Q: A glutamate on one of the target's helices pairs with an antibody arginine, close to a patch of leucines and prolines. The target is a PAS domain-containing protein from an Anaerolineae bacterium, possibly just one domain of it: MTHKADLLTSFFDNADAVMYMKDGQGHFIMVNRRAAELAGLSQEELVGKTSYDLVPKDEADRVSAVDQKVRETRAPLNFKDKLTLPSGEVTLLDHKFPVSIDGYPNAIGGIAIVISE

The starting binder is an antibody Fv, numbered sequentially along each chain: VH: EVQLQESGPSLVKPSQTLSLTCSVTGDSEKVFMLSWIRKFPGNKLEYMGYILYSGSTLYHPSLKSRISITRDTSKNQYYLQLNSVTTEDTATYYCASGALKVWGAGTTVTVSS VL: DIVLTQSPATLSVTPGDSVSLSCRASQSVSSYLHWYQQKSHESPRLLIKYASTLLSGIPSRFSGSGSGTDFTLSINSVETEDFGMYFCQQSSSSPRTFGGGTKLEIK

Modelled complex:
């Protein structure tokens, strides 16, 4: 258990991809190091935040609409979006998918590749 | 580019409220996190807190009962309010954007009778 | 609070010398450690983010290394413009904290 958890944490935090999970209300419940770097926050600080904390309202509205579509369809989807983050403007290719976790109904996960910044 | 400039009183009496303004010029639409930092005599730096685009704040625990960080997006201004100051609050106060890449010039505040 | 201990407190050197400044964290900050320079009468200037990433416009004689608890800022061939204060800062845990600084001064 401890060794496997250490391997997963190392993989998660050393990936050059943005990785996260959000609850059904859009709060981050898990984020990797790369996600935190782009947000300009620590991983600890980013947990509990939403897109509305990080990007302009129109950008956050787009992200929330895509998240909601994943929740409603219960199917993964990809989208490309340009976001104005505290660390700067980035273009992401984001793969979002539903996640089943006890205690977090309608959770979603995401993996995003930075394709320009 | 973004430029930051602090303004406010240089002298405040003990027990009063210190109020500072950080004015943003240039690409102000790119400031989504604004931090306040202070430097004490003797070169000690303290991160006081931040405000995010949403208005959400995080404060240093030792200041949480006395500090307020707010903003007015229509004026591109951010505000620091520190209540019940003492001489130990004498410092140079900075605002800084994002990951502390862009800093204002700083404003020195002396708390003295 | 995570305490960052910088050493030495003062480093006296001649231009052209190469130096290393130490920052030690009281617990792991992973790679969430940043380096700033502050010259007299100026604001802090971010030099290195996330332990080793040199900011655009910062001379290549500056470099950073380390992870976890032990970090180093290196200046290869100090120039006269480099004298001043150097601070490390962690963003791993709240509250964010700064080290006490190293003063780089001319011998």
């Amino acid at each position: 258990m401890t060794h496997k958890a250490d391997l997963l944490t190392s993989f998660f935090d050393n990936a050059d991809a943005v990785m996260y999970m959000k609850d059904g209300q859009g709060h981050f419940i898990m984020v990797n190091r790369r996600a935190a770097e782009l947000a300009g926050l620590s991983q600890e600080e980013l947990v509990g935040k939403t897109s509305y904390d990080l990007v302009p309202k129109d950008e956050a509205d787009r992200v929330s609409a895509v998240d909601q579509k994943v929740r409603e369809t219960r199917a993964p989807l990809n989208f490309k979006d340009k976001l104005t983050l505290p660390s700067g403007e980035v273009t992401l290719l984001d793969h979002k998918f539903p996640v089943s976790i006890d205690g977090y109904p309608n959770a979603i996960g995401g993996i995003a590749i930075v394709i320009s910044e | 580019e973004v430029q930051l400039q602090e303004s406010g009183p240089s002298l405040v009496k003990p027990s009063q409220t210190l109020s500072l303004t950080c004015s943003v010029t240039g690409d102000s639409e790119k400031v989504f996190m604004l931090s306040w930092i202070r430097k004490f005599p003797g070169n000690k730096l303290e991160y006081m807190g931040y405000i995010l685009y949403s208005g959400s704040t995080l404060y240093h625990p030792s200041l949480k009962s006395r500090i307020s960080i707010t903003r007015d997006t229509s004026k591109n201004q951010y505000y620091l309010q520190l209540n019940s100051v003492t001489t130990e609050d004498t410092a140079t106060y900075y605002c800084a954007s994002g990951a502390l890449k862009v800093w204002g010039a700083g404003t020195t505040v002396t708390v003295s009778s | 609070d995570i305490v960052l201990t910088q050493s030495p407190a003062t480093l006296s050197v001649t231009p052209g010398d190469s130096v290393s400044l130490s920052c030690r964290a009281s617990q792991s900050v992973s790679s969430y450690l940043h380096w700033y320079q502050q010259k007299s009468h100026e604001s802090p200037r971010l030099l290195i983010k996330y332990a080793s990433t040199l900011l655009s416009g910062i001379p290549s004689r500056f470099s950073g290394s380390g992870s976890g608890t032990d970090f180093t800022l290196s200046i290869n061939s100090v120039e006269t413009e480099d004298f001043g204060m150097y601070f490390c800062q962690q963003s791993s845990s709240s509250p964010r904290t700064f080290g006490g600084g190293t003063k780089l001064e001319i011998k």

What kind of evidence is there?

A: Every structure and outcome here is a model's prediction, with no experimental test behind it.

Q: What does S to A at light position 94 do?

A: It is predicted to be neutral, so the start remains the running best. In CDR-L3, serine and alanine both only graze target E44 and E45, so the hydroxyl seems to offer little in this design.

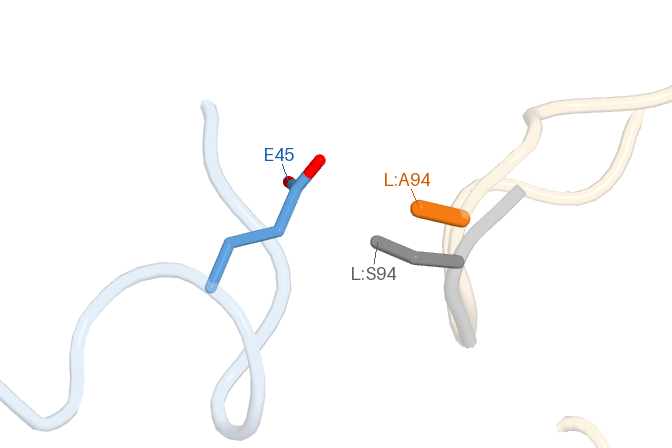
Light S to A at position 94 near target E45, with the old side chain gray, the new one orange and target residues blue. Throughout, dashed lines are the polar contacts of just the one model drawn; the text follows the consensus of the predictions, so the two can differ.

Q: And F to I at heavy position 32?

A: Computed binding goes up sharply, making this the running best. The CDR-H1 phenylalanine rests on target P56 and T84; isoleucine keeps both and adds L54, L85 and P86. Heavy K30 also gains contact with target T84 and E89. A compact, branched side chain probably fits this largely nonpolar patch better than a flat ring.

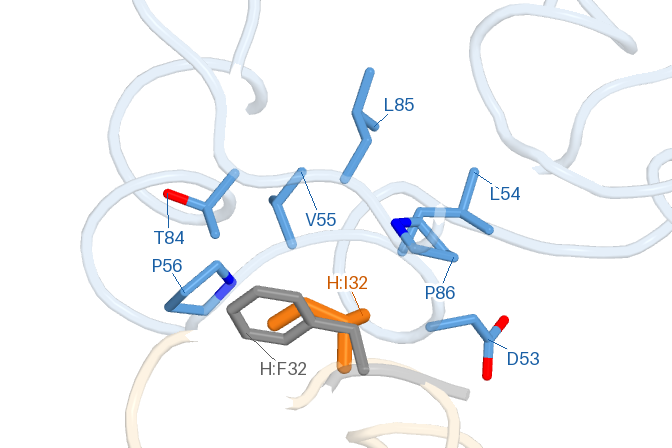
Heavy F to I at position 32, with target L54, P56, T84, L85 and P86.

Q: What about S to Y at light position 31?

A: Computed binding holds about level, and the swap is not kept. In CDR-L1, serine's hydrogen bond to target R33 gives way to tyrosine lying against R33 and E37 and hydrogen bonding to E37. The exchange may simply be an even one.

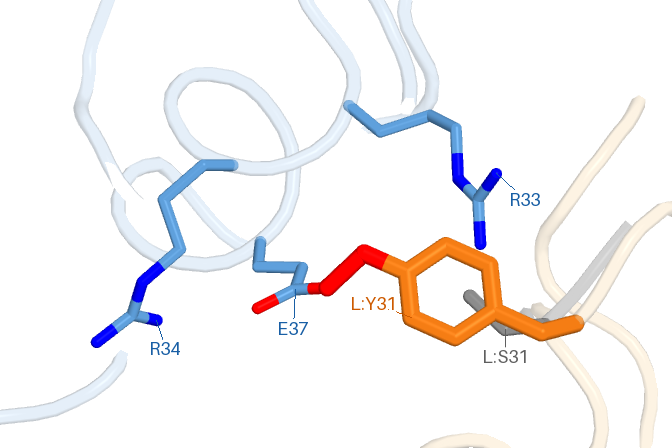
Light S to Y at position 31, with target R33, R34 and E37.

Q: How does a variant fare with heavy M to I at position 33, heavy A to E at 99 and light Y to F at 32?

A: It outperforms in silico and becomes the running best. Heavy I33 adds target G40 and L41 to methionine's contact with P86. In CDR-H3, E99 lies against target P86 and S87, without alanine's backbone hydrogen bond to P86. Light F32 gives up a hydrogen bond to target Q43 but adds E37 to its contacts with R33 and A36. Heavy K30 loses a salt bridge to target E89. Closer packing may outweigh the lost polar links, though no single swap can be credited.

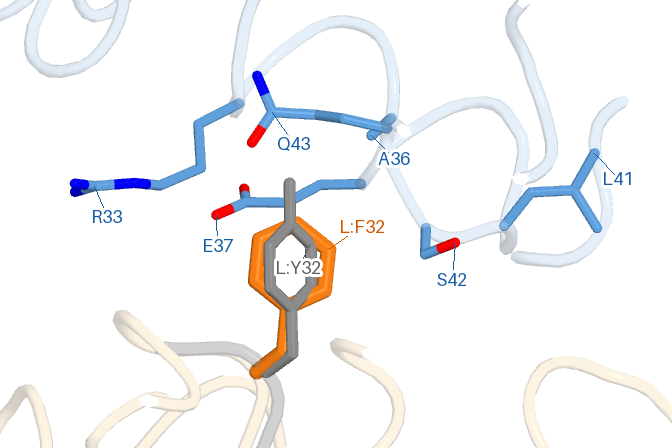
Light Y to F at position 32, with target R33, A36, E37 and Q43.

Q: On this background, what does S to Y at light position 31 do?

A: It is again predicted to be neutral and is set aside. Serine only skims target R33 and E37, whereas tyrosine leans on R33 and hydrogen bonds to E37. Light S30 gains packing on R33, but light F32 loses E37, which may offset the gains.

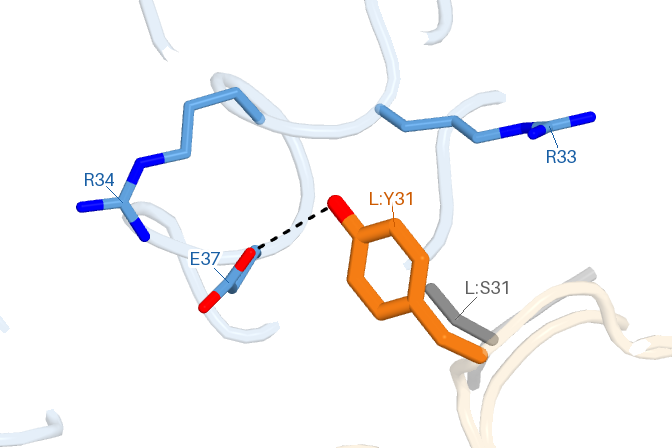
Light S to Y at position 31, beside target R33, R34 and E37.

Q: What follows from I to D at heavy position 32?

A: The swap is predicted to destabilize the complex greatly, so isoleucine stays. Aspartate keeps target P86 but loses P56, T84 and L85. A carboxylate is costly to strip of water, and this patch probably offers little in return. New contacts from CDR-H2 do not compensate.

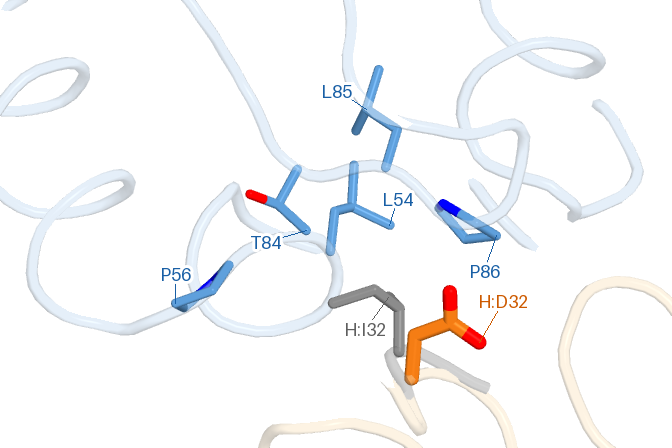
Heavy I to D at position 32, with target P56, T84, L85 and P86.

Q: Take three heavy swaps: E to D at position 29, Y to D at 53 and G to N at 98.

A: The variant underperforms badly in silico and is dropped. It has no reliable predicted pose, so its contacts are unknown. Previously, heavy Y53 in CDR-H2 covers target V55 and P56, while heavy E29 and G98 only brush the target. Replacing that ring with a charge is a plausible cause, but it is not isolated.

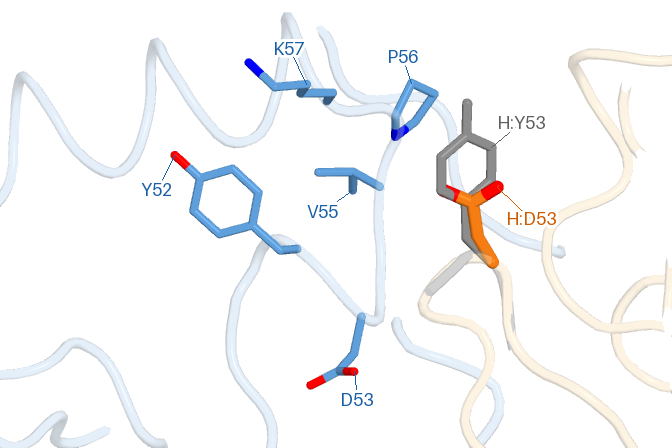
Heavy Y to D at position 53, laid onto the earlier design's pose near target D53, V55 and P56.

Q: What about heavy E to M at position 99, with light F to V at 32 and Y to H at 50?

A: Computed binding goes down, and the running best stands. Heavy M99 adds target G40, but light V32 lets go of target R33, A36 and E37. In CDR-L2, H50 still touches target E37 but lacks tyrosine's hydrogen bond to its backbone. The smaller light side chains may leave this helix poorly covered.

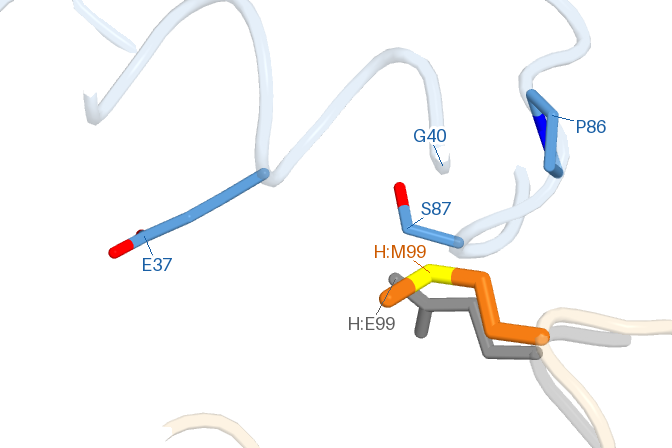
Heavy E to M at position 99, with target G40, P86 and S87.

Q: And heavy I to F at position 32, heavy E to Q at 99 and light S to Y at 92?

A: Together they are predicted to be strongly deleterious, and none is kept. Heavy Q99 moves from target P86 and S87 to G40, while light Y92, like serine, hardly meets the target. Heavy F32 touches the same residues as isoleucine here. The earlier single swap favors isoleucine, but these contacts do not show why.

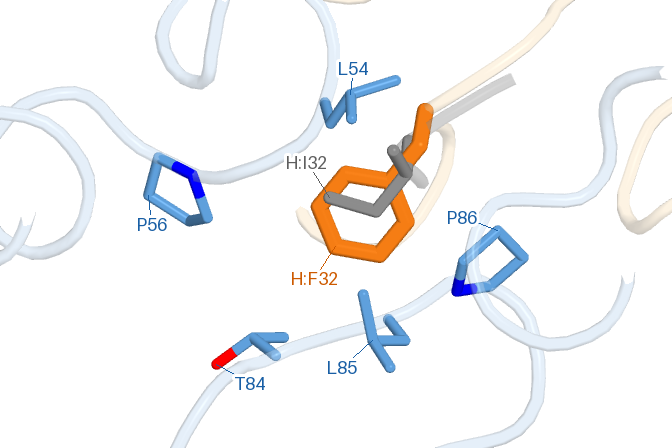
Heavy I to F at position 32, with target P56, T84, L85 and P86.

Q: What happens with F to W at light position 32?

A: This is predicted to destabilize the complex, so phenylalanine remains. Tryptophan keeps target R33, A36 and E37 and reaches L41 and S42 too. However, light Y50 loses its bond to the target E37 backbone, and heavy E99 leaves target P86. The larger ring may push its neighbors out of place.

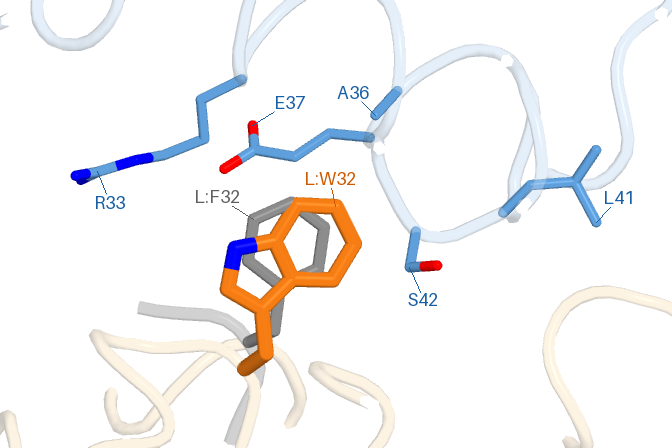
Light F to W at position 32, with target R33, A36, E37, L41 and S42.

Q: Consider heavy L to V at position 52, heavy Y to P at 53 and light Y to M at 50.

A: Computed binding goes down steeply, and the variant is discarded. Heavy position 52 leaves target K49 and position 53 leaves target V55 and P56, both settling on target D53. Light M50 has no hydroxyl to bond with the target E37 backbone. Proline may also distort CDR-H2, though these effects cannot be separated.

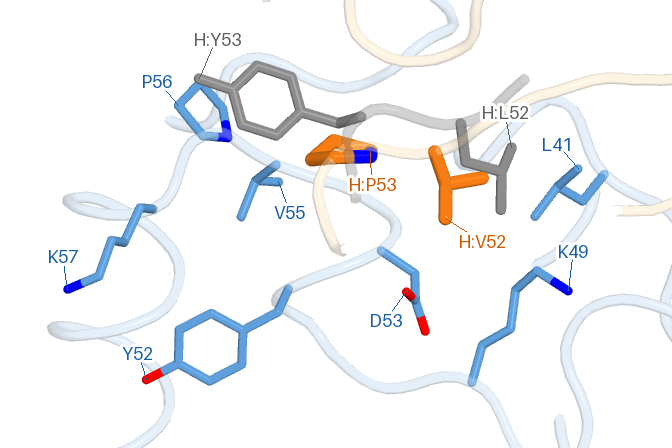
Heavy Y to P at position 53 and L to V at 52, with target K49, D53, V55 and P56.

Q: What of heavy Y to V at position 50, with light S to D at 30 and S to Y at 31?

A: The combination is predicted to be beneficial and becomes the running best. Light D30 turns a hydrogen bond with target R33 into a salt bridge, and light Y31 contacts target R33 and hydrogen bonds to E37. Heavy V50 gives up target L41 and E45, and heavy I33 loses G40 and L41. Meanwhile, heavy L52 gains target L41 and D53, and heavy Y53 forms a backbone hydrogen bond with target D53. Since light Y31 alone is neutral, the gain probably involves the new charge pair, a resettled CDR-H2, or both.

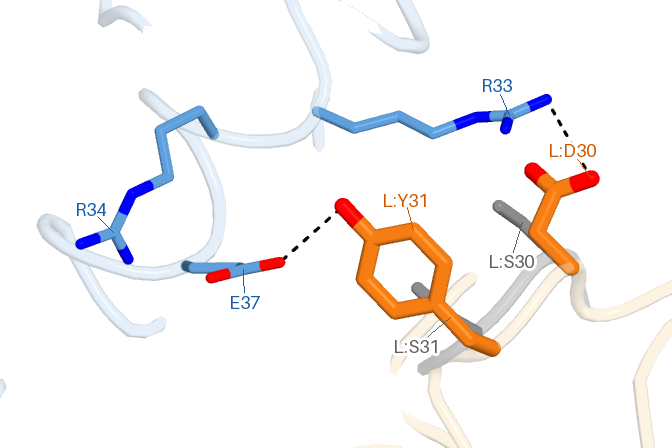
Light S to Y at position 31 and S to D at 30, with target R33, R34 and E37.

Q: How about heavy S to N at position 54, heavy G to E at 98 and light F to L at 32?

A: A large drop in computed binding leaves the running best unchanged. Heavy N54 keeps the backbone bond to target Y52 but loses serine's hydrogen bond to target D53. Light L32 loses target A36, and light Y50 its bond to the E37 backbone. Heavy E98 remains peripheral. The lost bonds may share the cost.

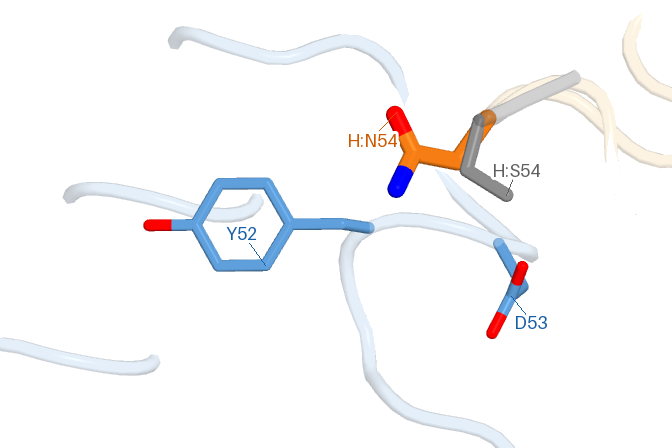
Heavy S to N at position 54, with target Y52 and D53.

Q: And heavy S to G at position 54, heavy G to P at 98 and light S to D at 94?

A: This variant underperforms by a wide margin in silico and is not adopted. Heavy G54 has no side chain to bond with target D53, and heavy P98 scarcely reaches target P86. Light S94 hydrogen bonds to target E45 in the running best, whereas aspartate puts a like charge beside it, probably causing repulsion.

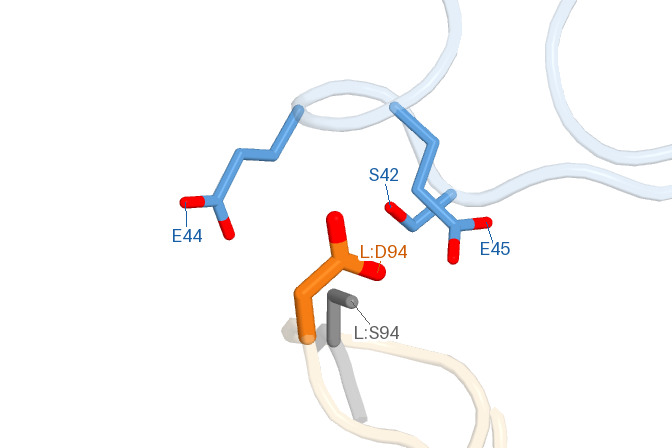
Light S to D at position 94, with target S42, E44 and E45.

Q: What do three light swaps do: S to D at position 92, S to T at 94 and R to N at 96?

A: They are predicted to destabilize the complex severely, and none carries forward. Light D92 stays marginal, and light T94 keeps the hydrogen bond to target E45. Light N96 loses both arginine's salt bridge to E45 and its bond to the target G40 backbone. Heavy I32 also slips off target L54, P56 and T84. Losing the arginine is the likeliest cause, though it is not tested alone.

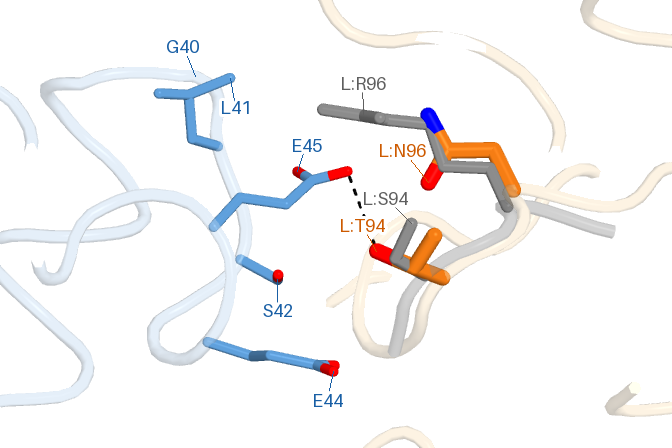
Light S to T at position 94 and R to N at 96, with target G40, E44 and E45.

Q: Which design is best overall?

A: The one with heavy I32, I33, V50 and E99 and light D30, Y31 and F32. It far outperforms the start in silico, with a confidently predicted interface: VH: EVQLQESGPSLVKPSQTLSLTCSVTGDSEKVIILSWIRKFPGNKLEYMGVILYSGSTLYHPSLKSRISITRDTSKNQYYLQLNSVTTEDTATYYCASGELKVWGAGTTVTVSS VL: DIVLTQSPATLSVTPGDSVSLSCRASQSVDYFLHWYQQKSHESPRLLIKYASTLLSGIPSRFSGSGSGTDFTLSINSVETEDFGMYFCQQSSSSPRTFGGGTKLEIK

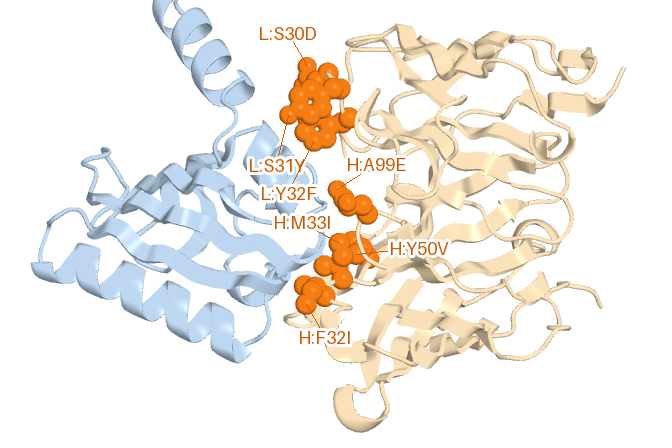
The final complex, with the target pale blue, the binder pale orange and side chains that differ from the start as orange spheres.

Q: What does this target want from a binder?

A: The predictions most clearly favor a branched hydrophobic side chain at heavy 32, against target L54, P56, T84, L85 and P86. At light 32, they favor phenylalanine over tryptophan beside target R33 and A36.

Combined swaps give less certain support to a ring at heavy 53 over target V55 and P56, and a small hydroxyl at heavy 54 for target D53. On the light chain, they point to an acid at 30 for target R33, tyrosine at 50 for the target E37 backbone, and arginine at 96 for target E45 and G40.

The predictions argue against aspartate in the nonpolar patch and, more tentatively, against an acid beside target E45 or a smaller side chain at light 32. Extra contacts that cost a neighbor its own bring no predicted gain.